Mutations in a minibinder against an Enterobacteriaceae GAF domain-containing protein

The target is a GAF domain-containing protein from Enterobacteriaceae.

Target sequence: MKRETWNVPHQAQGVTFASIYRRKKAMLTLGQAALEDAWEYMAPRECALLILDETACILSRNGDPQTLQQLSVLGFNDGTYCAEGIIGTCALSLAAISGQAVKTMADQHFKQALWNWAFCATPLFDSKGRLTGTIALACPVEQTTAADLPLTLAIAREVGTFTADGQFAR

Starting binder sequence: MTPEQRRQVLKAFRELGLRPVMERFMARIVREVERRGIDSPEDSRRLVAEAWEEMKREMIEWVKSQ

The predicted pose of the binder on its target:
């Protein structure tokens, strides 16, 4: 893997993506609502909010339309695999690997294509402590603030609390 | 929080929407990051845990007042 080359990352599409998405539907229901709430608070900030599965596959995106378009140009779309072996060192995969919230920005990323970006990510766990996914925030590197990692954690806290109680309909 | 209180809080989230509560939670986090000069993952986790517990107490009190 070379730092200066960039190929569009591998992407699950069609039936494959639909299968992954359906398997994670419970997490996505709460996660998408949490992303909408966060975006309503953060708008019109130049940022994107992401939900990934346990393999660092992007399941859902929300946020600033222009920032989302910039991510799409890089190939970061629904179904895109963001594993370290695919995109190099980045918070989008490191959060799951380390089991901890992490921020990476600029030349902390292995790939030069990501040097204009900041990513905050934190893992999601179920009630049995098993990794179920990742919540992330992405923005142009010059737009990142010290609040970005705490805000990412806040979104994940909302999702984690209610995912564990998916049976509380009463 | 008791199981019953938890259920009532979650029901309130569904019926009232999460947006106003989450906006207050996030606004508190942004304010405290600036005030404390938070600049590490460890301090970020600690702040969010504190703010979340405070928000839960507020929601429980809100539910009790209904």
């Amino acid at each position: 893997m070379k730092r200066e080359t960039w190929n569009v990352p591998h992407q699950a599409q069609g039936v494959t993506f639909a299968s992954i998405y359906r398997r994670k539907k419970a997490m996505l229901t709460l996660g998408q609502a949490a992303l909408e709430d966060a975006w309503e608070y953060m708008a019109p900030r130049e940022c994107a909010l992401l939900i990934l599965d346990e393999t660092a596959c992007i399941l859902s995106r929300n946020g600033d339309p222009q920032t989302l378009q910039q991510l799409s140009v890089l190939g970061f779309n629904d179904g895109t695999y963001c594993a370290e072996g695919i995109i190099g060192t980045c918070a989008l995969s490191l959060a799951a690997i380390s089991g901890q919230a992490v921020k990476t920005m600029a030349d902390q990323h292995f790939k030069q294509a990501l040097w204009n970006w900041a990513f905050c990510a934190t893992p999601l766990f179920d009630s049995k402590g098993r990794l179920t996914g990742t919540i992330a925030l992405a923005c142009p590197v010059e737009q990142t603030t010290a609040a970005d990692l705490p805000l990412t954690l806040a979104i994940a806290r909302e999702v984690g609390t209610f995912t564990a109680d998916g049976q509380f309909a009463r | 929080m008791t199981p019953e209180q938890r259920r009532q809080v979650l029901k309130a989230f569904r019926e009232l929407g999460l947006r106003p509560v989450m906006e207050r939670f996030m606004a508190r986090i942004v304010r405290e990051v600036e005030r404390r000069g938070i600049d590490s993952p460890e301090d970020s986790r600690r702040l969010v845990a504190e703010a979340w517990e405070e928000m839960k107490r507020e929601m429980i009190e809100w539910v009790k007042s209904q």

All structures and outcomes below are computed predictions, plausible but untested by experiment.

The first variant, Glu23Gln/Met26Phe/Arg45Glu, is predicted to strengthen binding and becomes the best design so far. In the binder's second helix, Phe26 keeps the methionine's contacts with target Ala38 and Tyr41 and trades Leu151 for Asp37, Ala154 and Ile155. A broad, rigid ring plausibly fills this largely nonpolar patch better. Gln23 shifts from target Tyr41 to Asp37, where a neutral amide avoids charge repulsion, and Glu45, in the third helix, rests on target Leu153 as the arginine did. The gain belongs to the three mutations jointly.

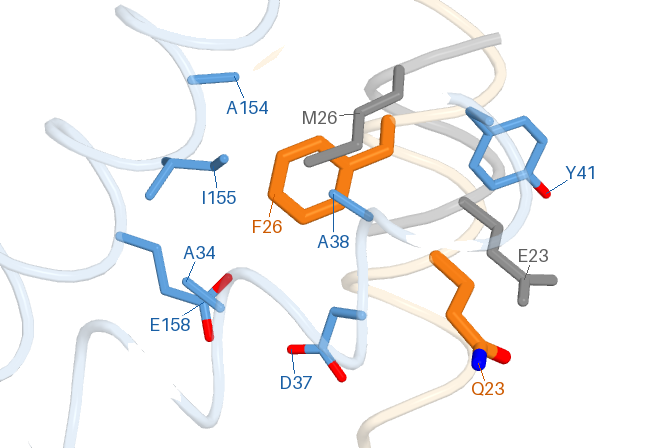
Met26Phe and Glu23Gln near target Asp37, Ala38, Tyr41, Ala154 and Ile155, with old side chains in gray, new ones in orange and target residues in blue. Only one of the repeated predictions is pictured each time, with dashes for its possible hydrogen bonds; a bond that most other predictions lack is treated as absent in the text.

Arg6Glu/Gln23Glu/Glu45Arg leaves predicted binding about the same and is not kept. In the first helix, position 6 loses its hydrogen bonds to the target backbone at Thr161 and Thr163. Glu23 only grazes target Tyr41, and position 45 meets Leu153 with either charge. Two earlier mutations are thus reversed at no net cost, although new salt bridges from binder Arg14 to target Asp37 and Glu158 could mask a loss.

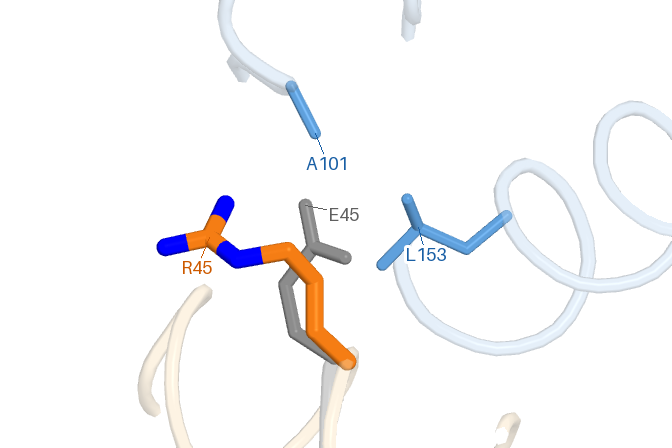
Glu45Arg beside target Ala101 and Leu153.

Ala27His is predicted to be harmless but no improvement, so the alanine stays. The histidine preserves the contact with target Tyr41 and adds a hydrogen bond to it. That bond may do little more than replace those both side chains could make with water.

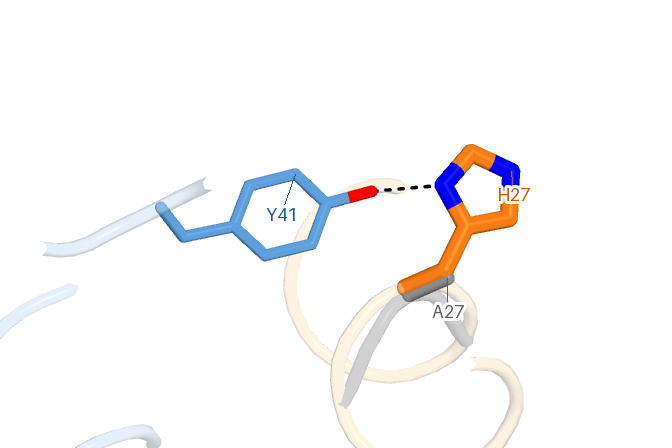
Ala27His next to target Tyr41.

With Arg6Glu/Leu10Phe/Ile29Leu, computed binding is essentially unchanged, and the variant is set aside. Glu6 again gives up the bonds to the target backbone, and Phe10 fails to hold the leucine's contact with target Phe162. In the second helix, Leu29 stays on target Pro150 and also reaches Leu151. Either these first-helix contacts contribute little, or the extra packing offsets their loss.

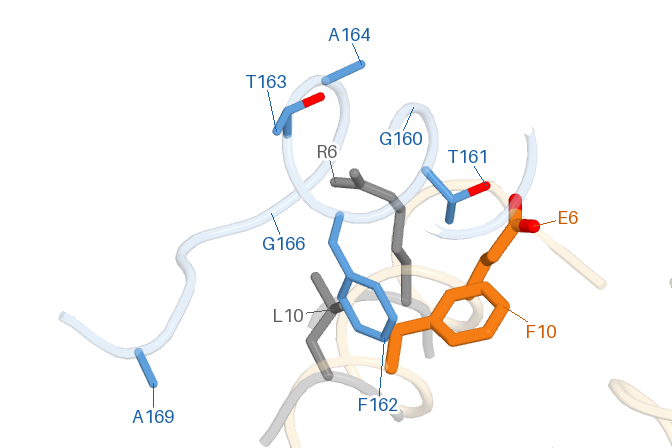
Arg6Glu and Leu10Phe near target Thr161, Phe162 and Thr163.

Ala27Arg makes no appreciable difference to predicted binding and is also dropped. The arginine lies against target Tyr41, as the alanine does, and finds no charged partner. The position appears to have room for a long side chain without rewarding one.

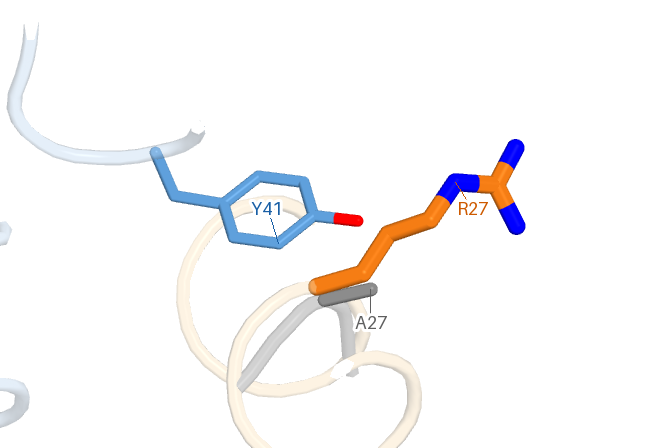
Ala27Arg alongside target Tyr41.

Pro41Glu/Ala49Asp is computed to be favorable, and both mutations are carried forward. On the third helix, binder Glu41 retains the proline's contact with target Leu149, extends to Val102 and hydrogen-bonds to the backbone of Lys103. Where Ala49 only brushed target Arg157, Asp49 forms a salt bridge. Each acid thus finds a complementary partner, a backbone amide or a positive side chain, and either or both could account for the gain.

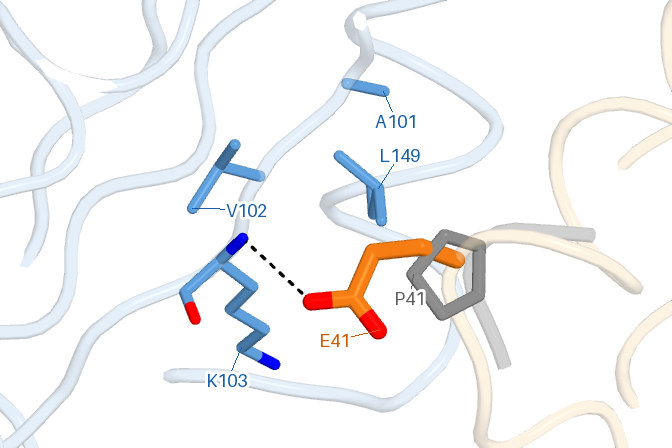
Pro41Glu with target Val102, Lys103 and Leu149.

The single mutation Leu18Arg is predicted to be helpful and joins the best design so far. The leucine, in the second helix, contacts only target Phe162. Arginine keeps that contact and adds salt bridges to target Asp37 and Glu158. It probably suits the site because its long stem can lie against the aromatic ring while its charged tip reaches the acids. Nearby, binder Gln23 gains a hydrogen bond to the backbone of target Asp37.

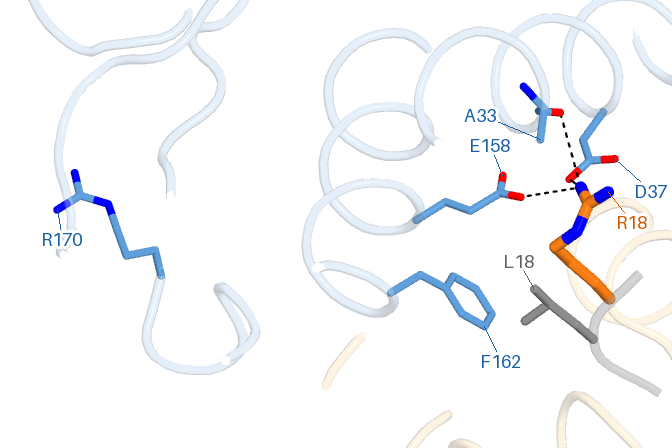
Leu18Arg among target Asp37, Glu158 and Phe162.

Phe13Glu/Asp49Arg is predicted to weaken binding and is discarded. Binder Phe13 sits against target Phe162, whereas Glu13 leaves that ring for Phe168. Arg49 loses the salt bridge and makes only glancing contact with target Arg157, now a like charge. Binder Glu41 also lets go of target Val102 and Lys103. The lost aromatic packing and the reversed charge are both plausible causes.

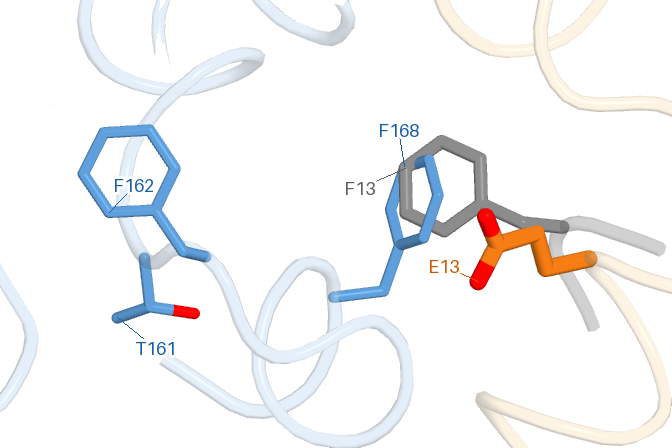
Phe13Glu near target Thr161, Phe162 and Phe168.

Tested alone, Ile29Leu is computed to be neutral, and the isoleucine is retained. Both side chains rest on target Pro150. They match in size and nonpolar character, and the proline ring seems indifferent to where they branch.

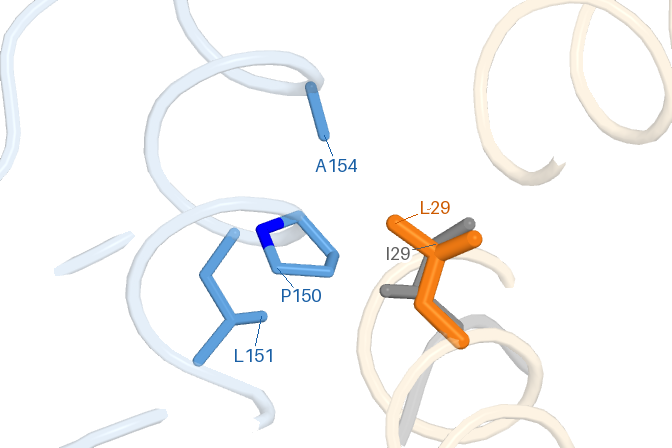
Ile29Leu facing target Pro150, Leu151 and Ala154.

The Arg19Leu/Ile29Lys variant is predicted to bind far worse and is not adopted. In the second helix, Leu19 still touches target Asp37 and Glu40 but cannot form the arginine's salt bridge to Asp37. Lys29 loses hold of target Pro150, and binder Gln23 loses its hydrogen bonds to the target backbone. Both mutations look mismatched, since one sets a nonpolar group against acids and the other brings a charge to a nonpolar surface. Their shares of the large loss cannot be separated.

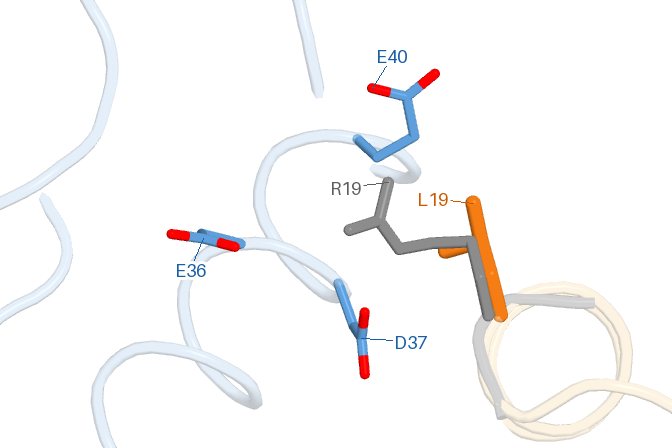
Arg19Leu opposite target Glu36, Asp37 and Glu40.

Arg6Gln/Ile29Asn/Val48Leu is computed to be unfavorable, leaving the best design so far in place. Gln6 exchanges the hydrogen bond to target Thr161 for contact with Phe168. The polar Asn29 only skims target Pro150 and Ala154. On the third helix, the larger Leu48 keeps target Leu153 but moves off Pro150 toward Ala154 and Arg157, and binder Trp52 loses its hydrogen bond to Thr161. Poorer coverage of Pro150, from both helices at once, is a reasonable explanation.

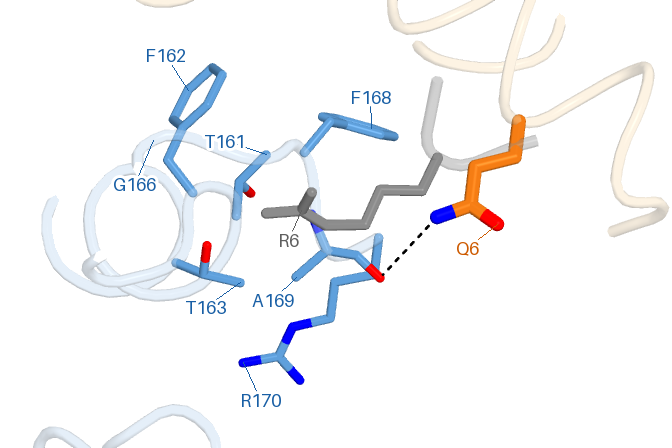
Arg6Gln with target Thr161, Phe162 and Phe168.

Arg6Gln by itself is predicted to be harmless, with no gain to carry forward. The glutamine loses the bond to the backbone of target Thr161 and lies only loosely near Thr161 and Gly166. That bond therefore appears dispensable, which points to Ile29Asn, Val48Leu or both as the source of the preceding loss.

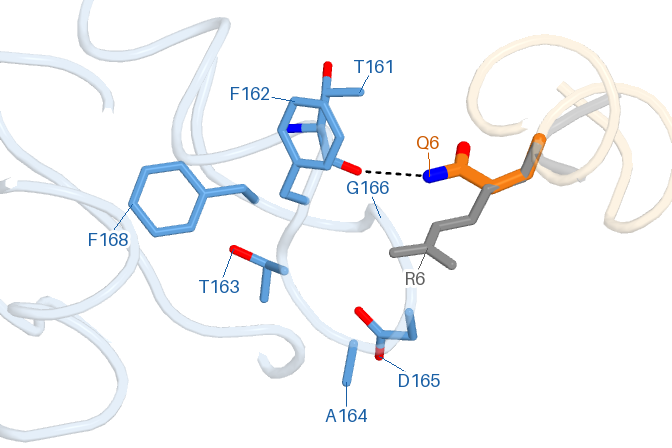
Arg6Gln near target Thr161, Thr163 and Gly166.

Predicted binding holds steady with Ala27Ser, which is not taken up. Serine touches target Tyr41 just as alanine does. Since histidine and arginine give the same result, this contact seems to depend little on size or polarity.

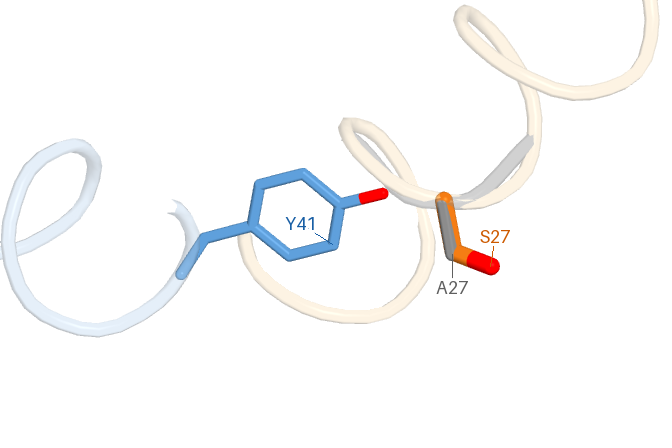
Ala27Ser beside target Tyr41.

Met1Gln has no clear effect on computed binding, so the methionine remains. Neither residue, at the binder's N-terminus, makes lasting contact with the target. Binder Arg19 and Trp52 lose some packing, which this distant mutation does not readily explain.

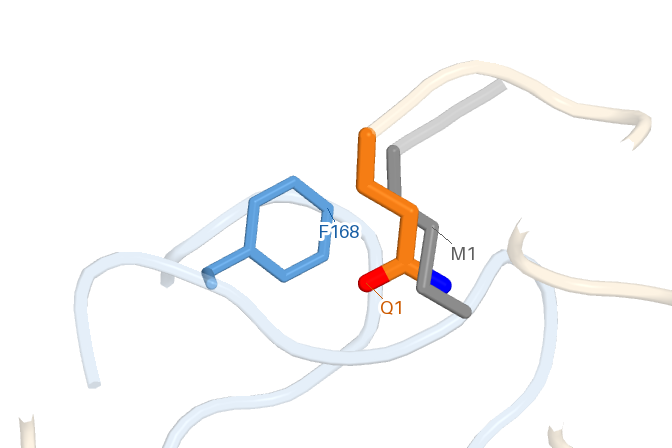
Met1Gln shown with target Phe168.

Arg6Glu/Arg18Gly/Ser44Leu is predicted to be harmful and is rejected. Glu6 detaches from the target, and Gly18 forfeits both the salt bridges to Asp37 and Glu158 and the packing on Phe162. On the third helix, Leu44 adds target Leu153 to the serine's contacts with Leu149 and Pro150, but the binder shifts and its Glu41 comes away from Val102, Lys103 and Leu149. Removing Arg18 is a likely contributor, given its earlier benefit, though the bulkier Leu44 may also push the helix out of place.

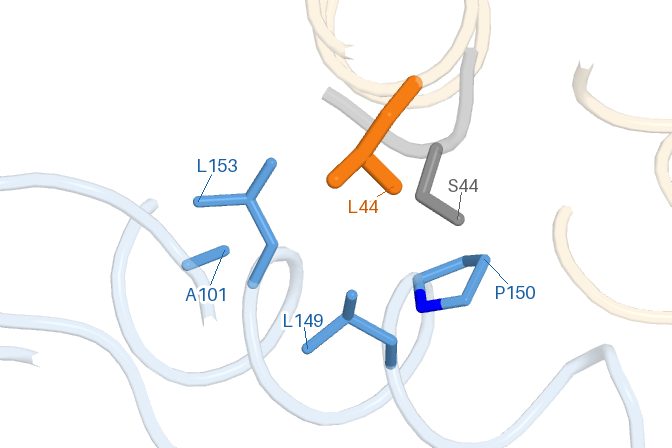
Ser44Leu against target Leu149, Pro150 and Leu153.

Gln23Met is predicted to bind about as well as the best design so far and does not replace it. Methionine maintains the packing against target Glu40 and Tyr41 but cannot make the glutamine's hydrogen bonds to the backbone of Asp37 and Tyr41. Those bonds may be worth little, or nonpolar contact may compensate for them.

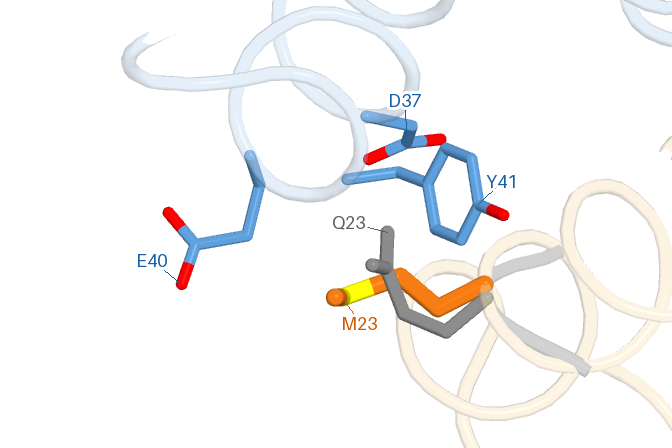
Gln23Met near target Asp37, Glu40 and Tyr41.

The best design overall carries Leu18Arg/Glu23Gln/Met26Phe/Pro41Glu/Arg45Glu/Ala49Asp. It is predicted to bind far better than the starting design, and its interface is modelled with confidence.

Final binder sequence: MTPEQRRQVLKAFRELGRRPVMQRFFARIVREVERRGIDSEEDSERLVDEAWEEMKREMIEWVKSQ

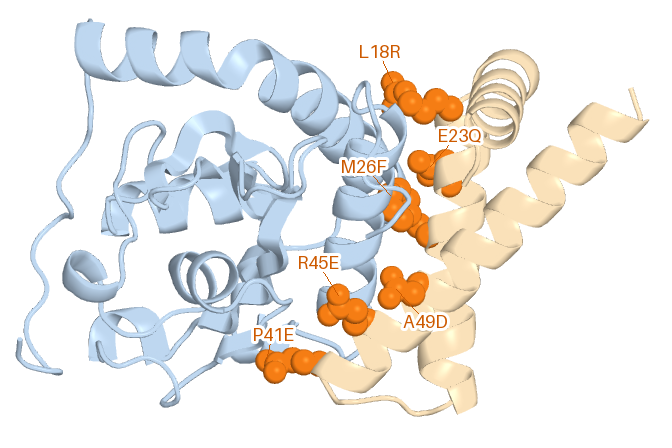
The final complex, with the target in pale blue, the binder in pale orange and side chains that differ from the start as orange spheres.

Taken together, the predictions favor a nonpolar core bordered by matched charges. In the core, binder Phe26 covers target Ala38, Tyr41, Leu151, Ala154 and Ile155, while Ile or Leu at position 29 and Val48 meet Pro150. Binder Phe25, Val30, Val33 and Trp52 extend this packing but were never varied. On one side, arginines at binder positions 18 and 19 face target Asp37, with Arg18 also reaching Glu158 and joining Phe13 on Phe162. On the other, acids at binder positions 41 and 49 engage the backbone of target Lys103 and the side chain of Arg157. Of the retained mutations, only Leu18Arg shows its benefit in isolation.

Binder positions 1, 6, 23 and 27 tolerate the single mutations tried, and position 45 appears to accept either charge. The predictions argue against polar or charged residues at 29, an acid at 13, a positive charge opposite target Arg157, loss of either arginine at 18 or 19, and extra bulk at 44 or 48, although each of these was tested only alongside other mutations.